# Mutating a minibinder against 7-carboxy-7-deazaguanine synthase

The target was 7-carboxy-7-deazaguanine synthase from *Archaeoglobus fulgidus*.

Target sequence: MRANLIEIFESIQGEGFYIGVRQLFVRFAGCNLNCYYCDTPKTSENCLDLTANRTLKNPVSAEYVQGRIDSSKVHSVCFTGGEPMLQAEFIASLSKTHPFYLESNMTLPEKAKKLKFCDYVAGDLKVREAGLKNYDEVFQKTVKCFKVLRNTRRRKTFCKIVLPDKFDADEVLNSAYEIKNYVFGFVLQPVFGSRVEKILKLQKRMIDFADTRVIPQVHKYLGVR

Starting binder: SDPFDVRPMSPEANQQMVQLLYLLDQLQEARGSGDRARERQLREQAARVFEAFLRTQYGADADVRLRAS

A model of the two together, with the target as the first chain:
């Protein structure tokens, strides 16, 4: 199995409920969405293995990635990118010598069925203001994905809501309420550089039904990887 | 057992994260105004608050440092 990757690196998780844990990041090229605030390249000729100081030609083999997983001293392997669900078969071909941590937009329910073995899931709930075509269809797929990859004894699943400066707080709250039973909690994440006052107000409303945290992408603000 | 066994944030860790959020707002304002001395000061303060958050969340096992790039 081979996949197009952007980079591989060992670092500290800078966002979400597990902020501060050490992970091996495996960042896939390609995504099925075009959110306006996304900074991930969609394609790459090469993969940068930053911790090993290597440049690899894409596509990268499962054997290479497995070797990097096996040689790393980390809490978990973070599959991120664009959208790692597009490479569900590649991820499924790997051996879990460390826990697997999935960062996903949660919009590919058939692919999600192939990833139930993941130990941690950081799933996105996209807001309408992300500028997606067919938002209502995307939301229904997101509900299906959270149901498939729901929080269990074995899998820890939380929802991350990326919030721009302008958003419909009532709509976000109603959307979160529909998935609240599939997750152990919510993270409200300001779009990089946006103001946080309105997000803190939303948090106060959401703590009535779920553990809700406001956590920025700390690594982006501090200029670290 | 893993010393970074992951758990939801404590109330104290959440308070430190809120403090960090307000510092990051000020950091963006300093960047926008071009005040590089203030930007550097705020970045250093934010890094210290984040390190304190890591110690609160993970205790004595949190021997982690951030490097500004």
């Amino acid at each position: 199995m081979r996949a197009n990757l952007i980079e591989i690196f060992e670092s500290i998780q800078g966002e979400g409920f597990y902020i501060g844990v050490r992970q091996l990041f495996v960042r896939f090229a390609g995504c099925n969405l075009n959110c306006y605030y996304c900074d991930t390249p969609k394609t790459s000729e090469n993969c940068l293995d930053l911790t090993a100081n290597r440049t690899l030609k894409n596509p990268v083999s499962a054997e290479y990635v497995q070797g990097r997983i096996d040689s790393s001293k980390v809490h978990s392997v973070c599959f991120t990118g664009g959208e790692p669900m597009l490479q569900a078969e590649f991820i499924a071909s790997l051996s879990k010598t460390h826990p697997f941590y999935l960062e996903s937009n949660m919009t590919l329910p058939e692919k999600a069925k192939k990833l139930k073995f993941c130990d941690y899931v950081a799933g996105d709930l996209k807001v309408r203001e992300a500028g997606l075509k067919n938002y209502d269809e995307v939301f229904q797929k997101t509900v299906k994905c959270f149901k498939v990859l729901r929080n269990t004894r074995r899998r820890k699943t939380f929802c991350k809501i990326v919030l721009p400066d302008k958003f419909d707080a009532d709509e976000v709250l109603n959307s979160a309420y529909e998935i609240k039973n599939y997750v152990f909690g919510f993270v409200l994440q300001p779009v990089f550089g946006s103001r946080v006052e309105k997000i803190l107000k939303l948090q106060k409303r959401m703590i009535d039904f779920a553990d809700t945290r406001v956590i920025p992408q700390v690594h982006k603000y501090l200029g670290v990887r | 057992s893993d010393p970074f066994d992951v758990r939801p944030m404590s109330p104290e860790a959440n308070q430190q994260m809120v403090q960090l959020l307000y510092l990051l707002d000020q950091l963006q304002e300093a960047r926008g105004s071009g005040d590089r001395a203030r930007e550097r000061q705020l970045r250093e303060q934010a890094a210290r608050v984040f390190e304190a958050f890591l110690r609160t969340q993970y205790g004595a096992d949190a021997d982690v440092r951030l490097r500004a790039s």

Every structure and outcome here reflects a prediction of the interface, not a laboratory measurement.

## 1. M17I

M17I, in helix 1, performed on a par with the starting binder, which remained the template. Methionine had rested against target I215 and P216. The β-branched isoleucine could not be placed reliably, leaving its contacts unknown.

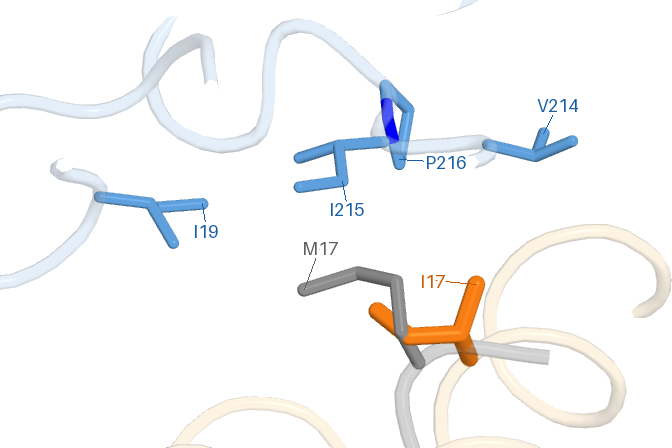
M17I, with the old side chain in gray, the new one in orange, and target I19, V214, I215 and P216 in blue. Dashes in these pictures mark polar contacts in a single prediction; the discussion ignores those that don't recur across predictions.

## 2. V6I

V6I, in the N-terminal loop, was computed to be neutral and was not kept. Isoleucine retained valine's contact with target Y18, added V21, H75 and Y120, and formed a backbone hydrogen bond to Y120. Losses elsewhere, including binder L21 against target V196, may have offset these gains.

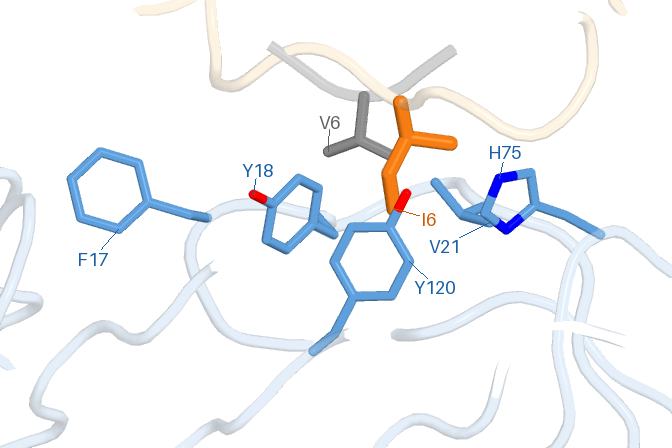
V6I beside target F17, Y18, V21, H75 and Y120.

## 3. S69N

The C-terminal mutation S69N made no appreciable difference, so the template stood. Serine had grazed target G223 and V224, whereas asparagine hydrogen-bonded to target R225 in a shifted pose. The new polar contact brought no net benefit.

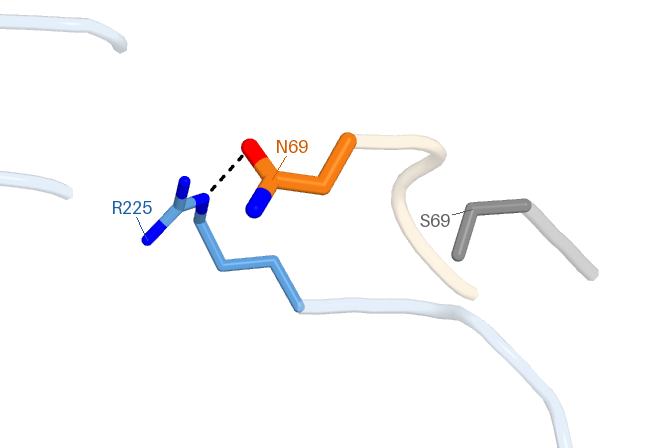
S69N near target R225, with the old binder laid onto the new pose.

## 4. A47I/R67V

A47I/R67V, spanning helices 2 and 3, matched the template in silico and was set aside. The original residues had only skimmed the target. Both replacements met target L222, and binder V67 also reached target V224, but this added hydrophobic contact did not improve the mutant.

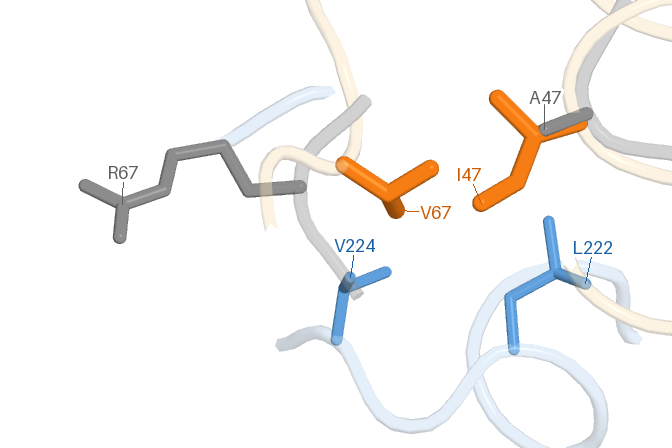
A47I/R67V with target L222 and V224.

## 5. L27F

With L27F in helix 1, the result was essentially unchanged, as was the template. Leucine had lightly touched target Y221. Phenylalanine's position was too uncertain to tell whether the two aromatic rings met.

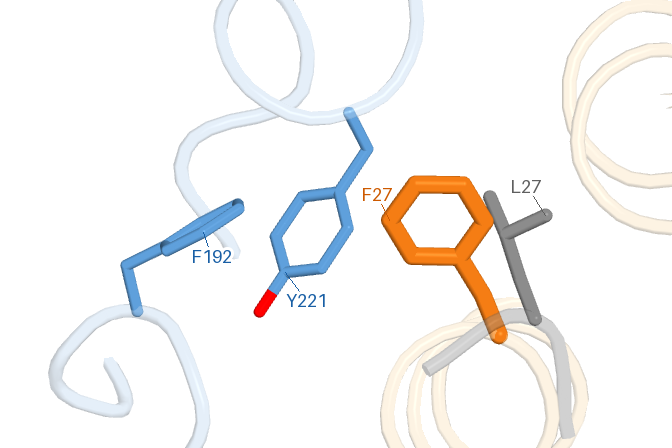
L27F near target F192 and Y221.

## 6. M17Y

M17Y underperformed in silico and was discarded. Methionine's contacts with target I215 and P216 gave way to a tyrosine with no dependable placement. Since isoleucine had been tolerated, the ring's bulk or its hydroxyl may have suited this nonpolar patch poorly.

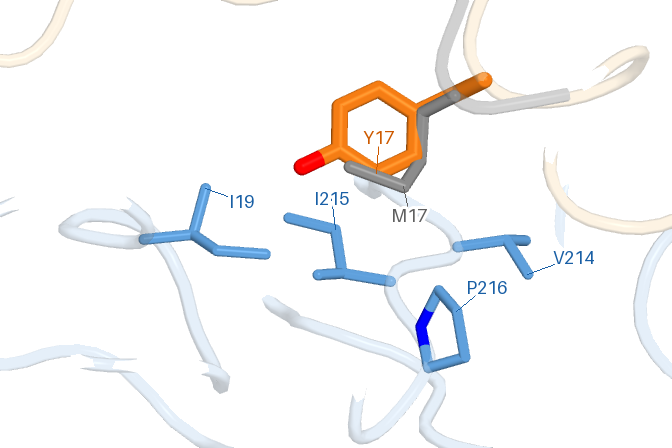
M17Y beside target I19, V214, I215 and P216.

## 7. N14Q

N14Q, in helix 1, was computed to be slightly favorable, and this mutant became the template. Neither amide contacted the target consistently, and binder M9 lost target R213, so contacts did not explain the gain. Glutamine's greater helix propensity may have contributed.

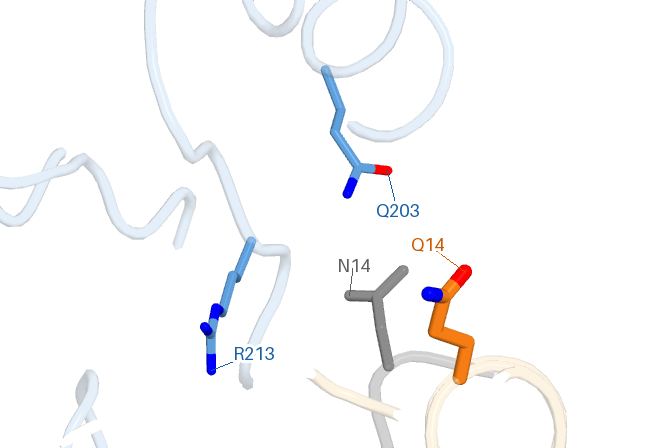
N14Q with target Q203 and R213.

## 8. R7K

The loop mutation R7K came out level with the template and was dropped. Both residues hydrogen-bonded to target R213 through their backbone, an interaction that probably depended little on which basic side chain was present.

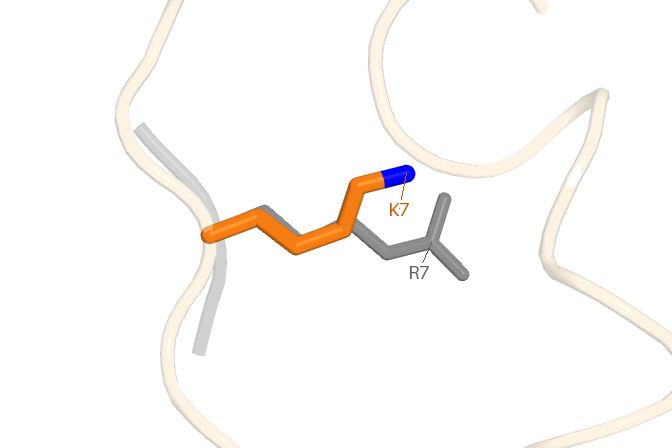
R7K, with no target residue near enough to be drawn.

## 9. A47W/L66M

A47W/L66M outperformed the template in silico and replaced it. In helix 2, tryptophan kept alanine's contact with target L222 and extended to V224. In helix 3, methionine lay against target I12 and V224, as leucine had. Binder R65 also gained a backbone hydrogen bond to target R22. Broader hydrophobic coverage may have helped, but neither mutation was tested alone.

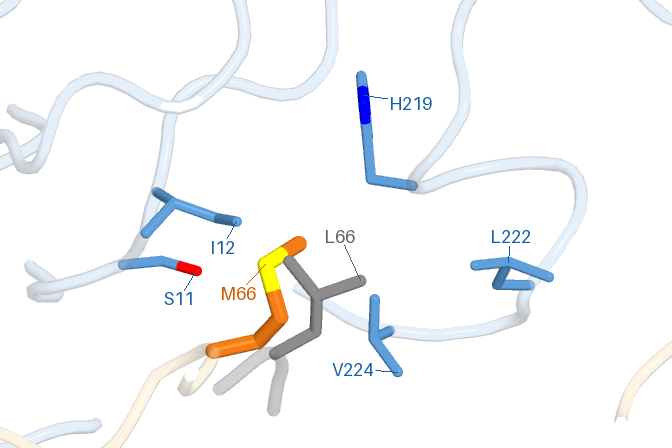
L66M among target S11, I12, H219, L222 and V224.

## 10. L20F

L20F, in helix 1, was computed to be favorable and was carried forward. Leucine had scarcely reached target V218, while phenylalanine settled against P216, V218 and L222, plausibly filling that nonpolar surface better. The pose shifted, and binder Q14 gained a hydrogen bond to target Q203, while binder F53 lost its packing against target I19 and binder Y58 its hydrogen bond there.

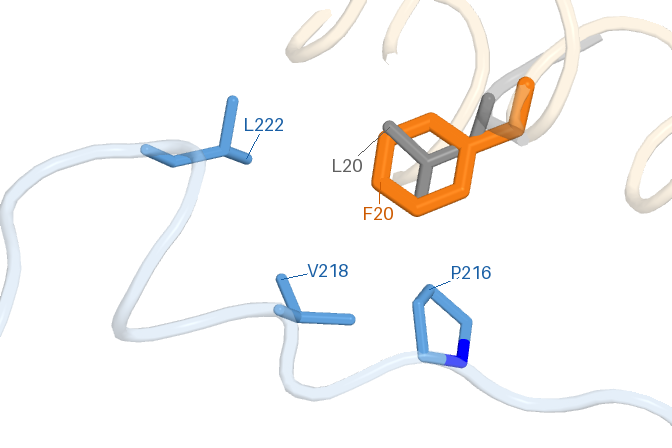
L20F with target P216, V218 and L222.

## 11. Y58W

Y58W, in helix 2, underperformed by a wide margin in silico and was not retained. Tyrosine had brushed target F17 and I19, whereas tryptophan hydrogen-bonded to the I19 backbone. However, binder F4, Q14 and V18 lost their respective contacts with target V21, Q203 and L200, suggesting a local gain at the expense of the wider fit.

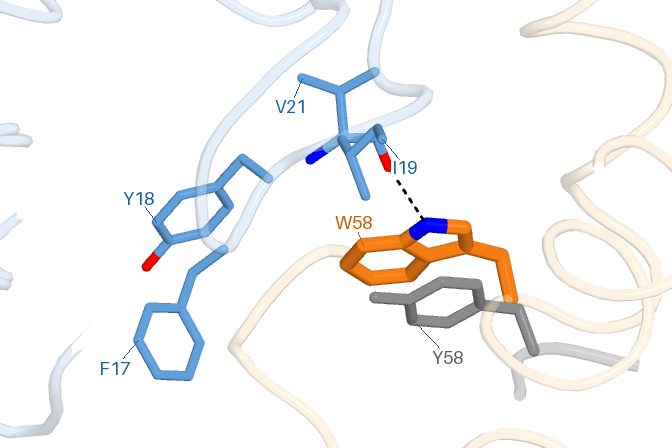
Y58W beside target F17, Y18, I19 and V21.

## 12. A46F

A46F, also in helix 2, was computed to be strongly unfavorable, leaving the template in place. Alanine had hardly touched target L222, and phenylalanine engaged both Y221 and L222. Meanwhile binder F20, L21 and Y22 lost target L222, V214 and L200, respectively. The new ring may have competed with F20 and unseated helix 1.

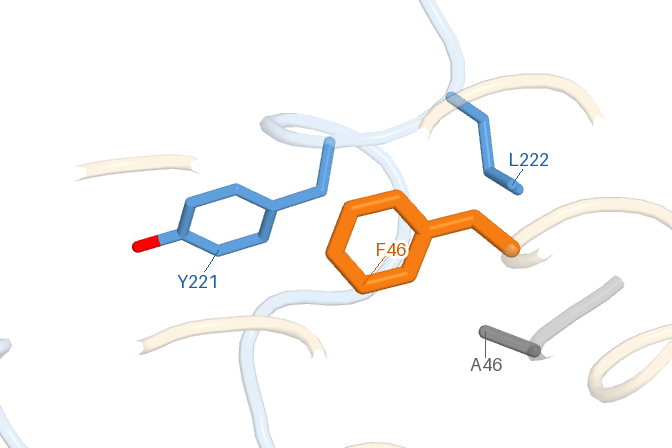
A46F with target Y221 and L222.

## 13. F53Y/Y58W

The helix 2 double mutant F53Y/Y58W outperformed the template in silico and took its place. Phenylalanine had lacked a stable contact, and its replacement only grazed target I19 and I215. Binder W58, like Y58, skimmed target F17 and I19. Since Y58W alone had done badly on the same template, F53Y evidently made the difference alongside tryptophan, though these faint contacts did not reveal why. F53Y alone was not tested.

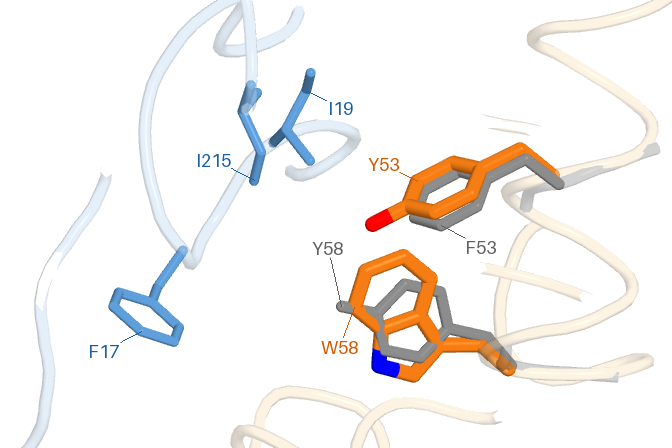
F53Y/Y58W near target F17, I19 and I215.

## 14. A68Q

In the C-terminal loop, A68Q was computed to be unfavorable and was rejected. Alanine had nestled against target V74 and H75, whereas glutamine lay against R22. Binder M9 and V18 also lost target R213 and L200, respectively. The longer, polar side chain perhaps could not fit where the methyl group had.

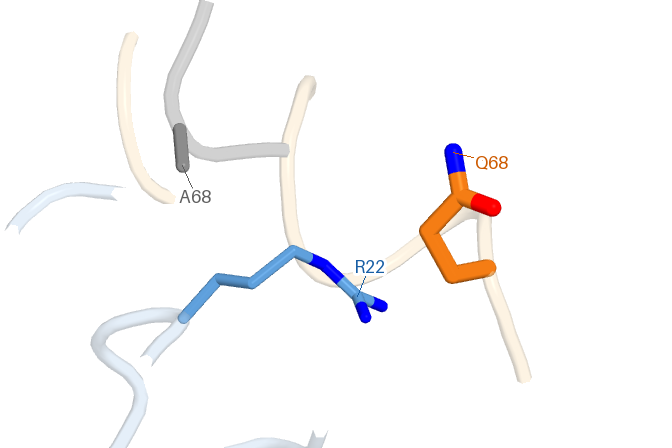
A68Q near target R22, with the old binder laid onto the new pose.

## 15. W47V

W47V, in helix 2, slightly outperformed the template in silico and was kept. Valine held onto target L222 but gave up V224, while binder D25 gained contact with target V196. Tryptophan's extra reach therefore seemed dispensable in this background.

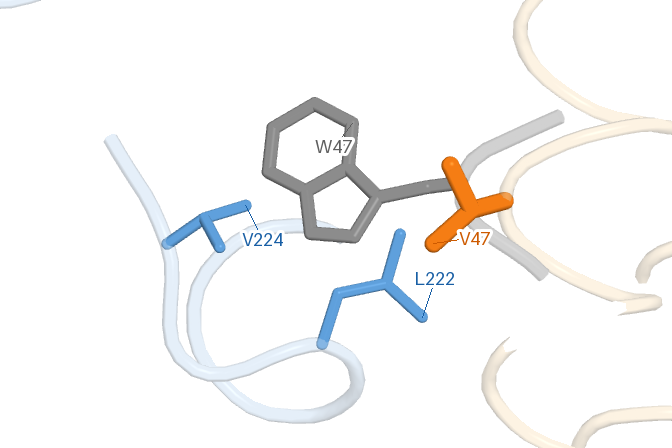
W47V with target L222 and V224.

## The final design and what the target favors

The best design, N14Q/L20F/A47V/F53Y/Y58W/L66M, far outperformed the starting binder in silico and had a confidently predicted interface.

Final binder: SDPFDVRPMSPEAQQQMVQFLYLLDQLQEARGSGDRARERQLREQAVRVFEAYLRTQWGADADVRMRAS

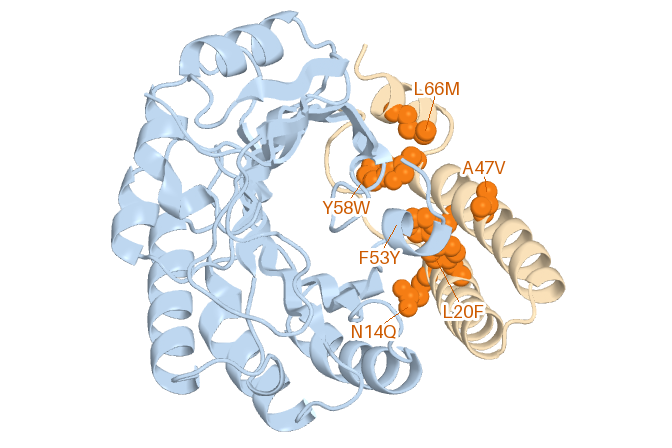
The final complex, with the target in pale blue, the binder in pale orange and the mutated side chains as orange spheres.

The predictions favored a hydrophobic face on binder helix 1, with aromatic F20 against target P216, V218 and L222. Binder V18, L21, Y22 and L24 extended that face across target V196, L200, V214 and Y221, and binder F50 covered target I19 and V218. At the edge, acidic binder D25 and E29 formed salt bridges with target R195. Of these binder positions, only 20 was varied.

Elsewhere on the binder, the predictions favored glutamine at 14 near target Q203, a compact hydrophobic residue at 47 against target L222, and alanine at 68 beside target V74 and H75. Leucine or methionine at 66 reached target I12, and backbone hydrogen bonds tied binder R7 to target R213 and binder R65 and M66 to target R22. Binder Y53 and W58 were favored as a pair.

The predictions argued against tyrosine at 17, phenylalanine at 46, glutamine at 68, and W58 without Y53. Added contacts alone were a poor guide, since both of the largest setbacks gained a local interaction while losing others along helix 1.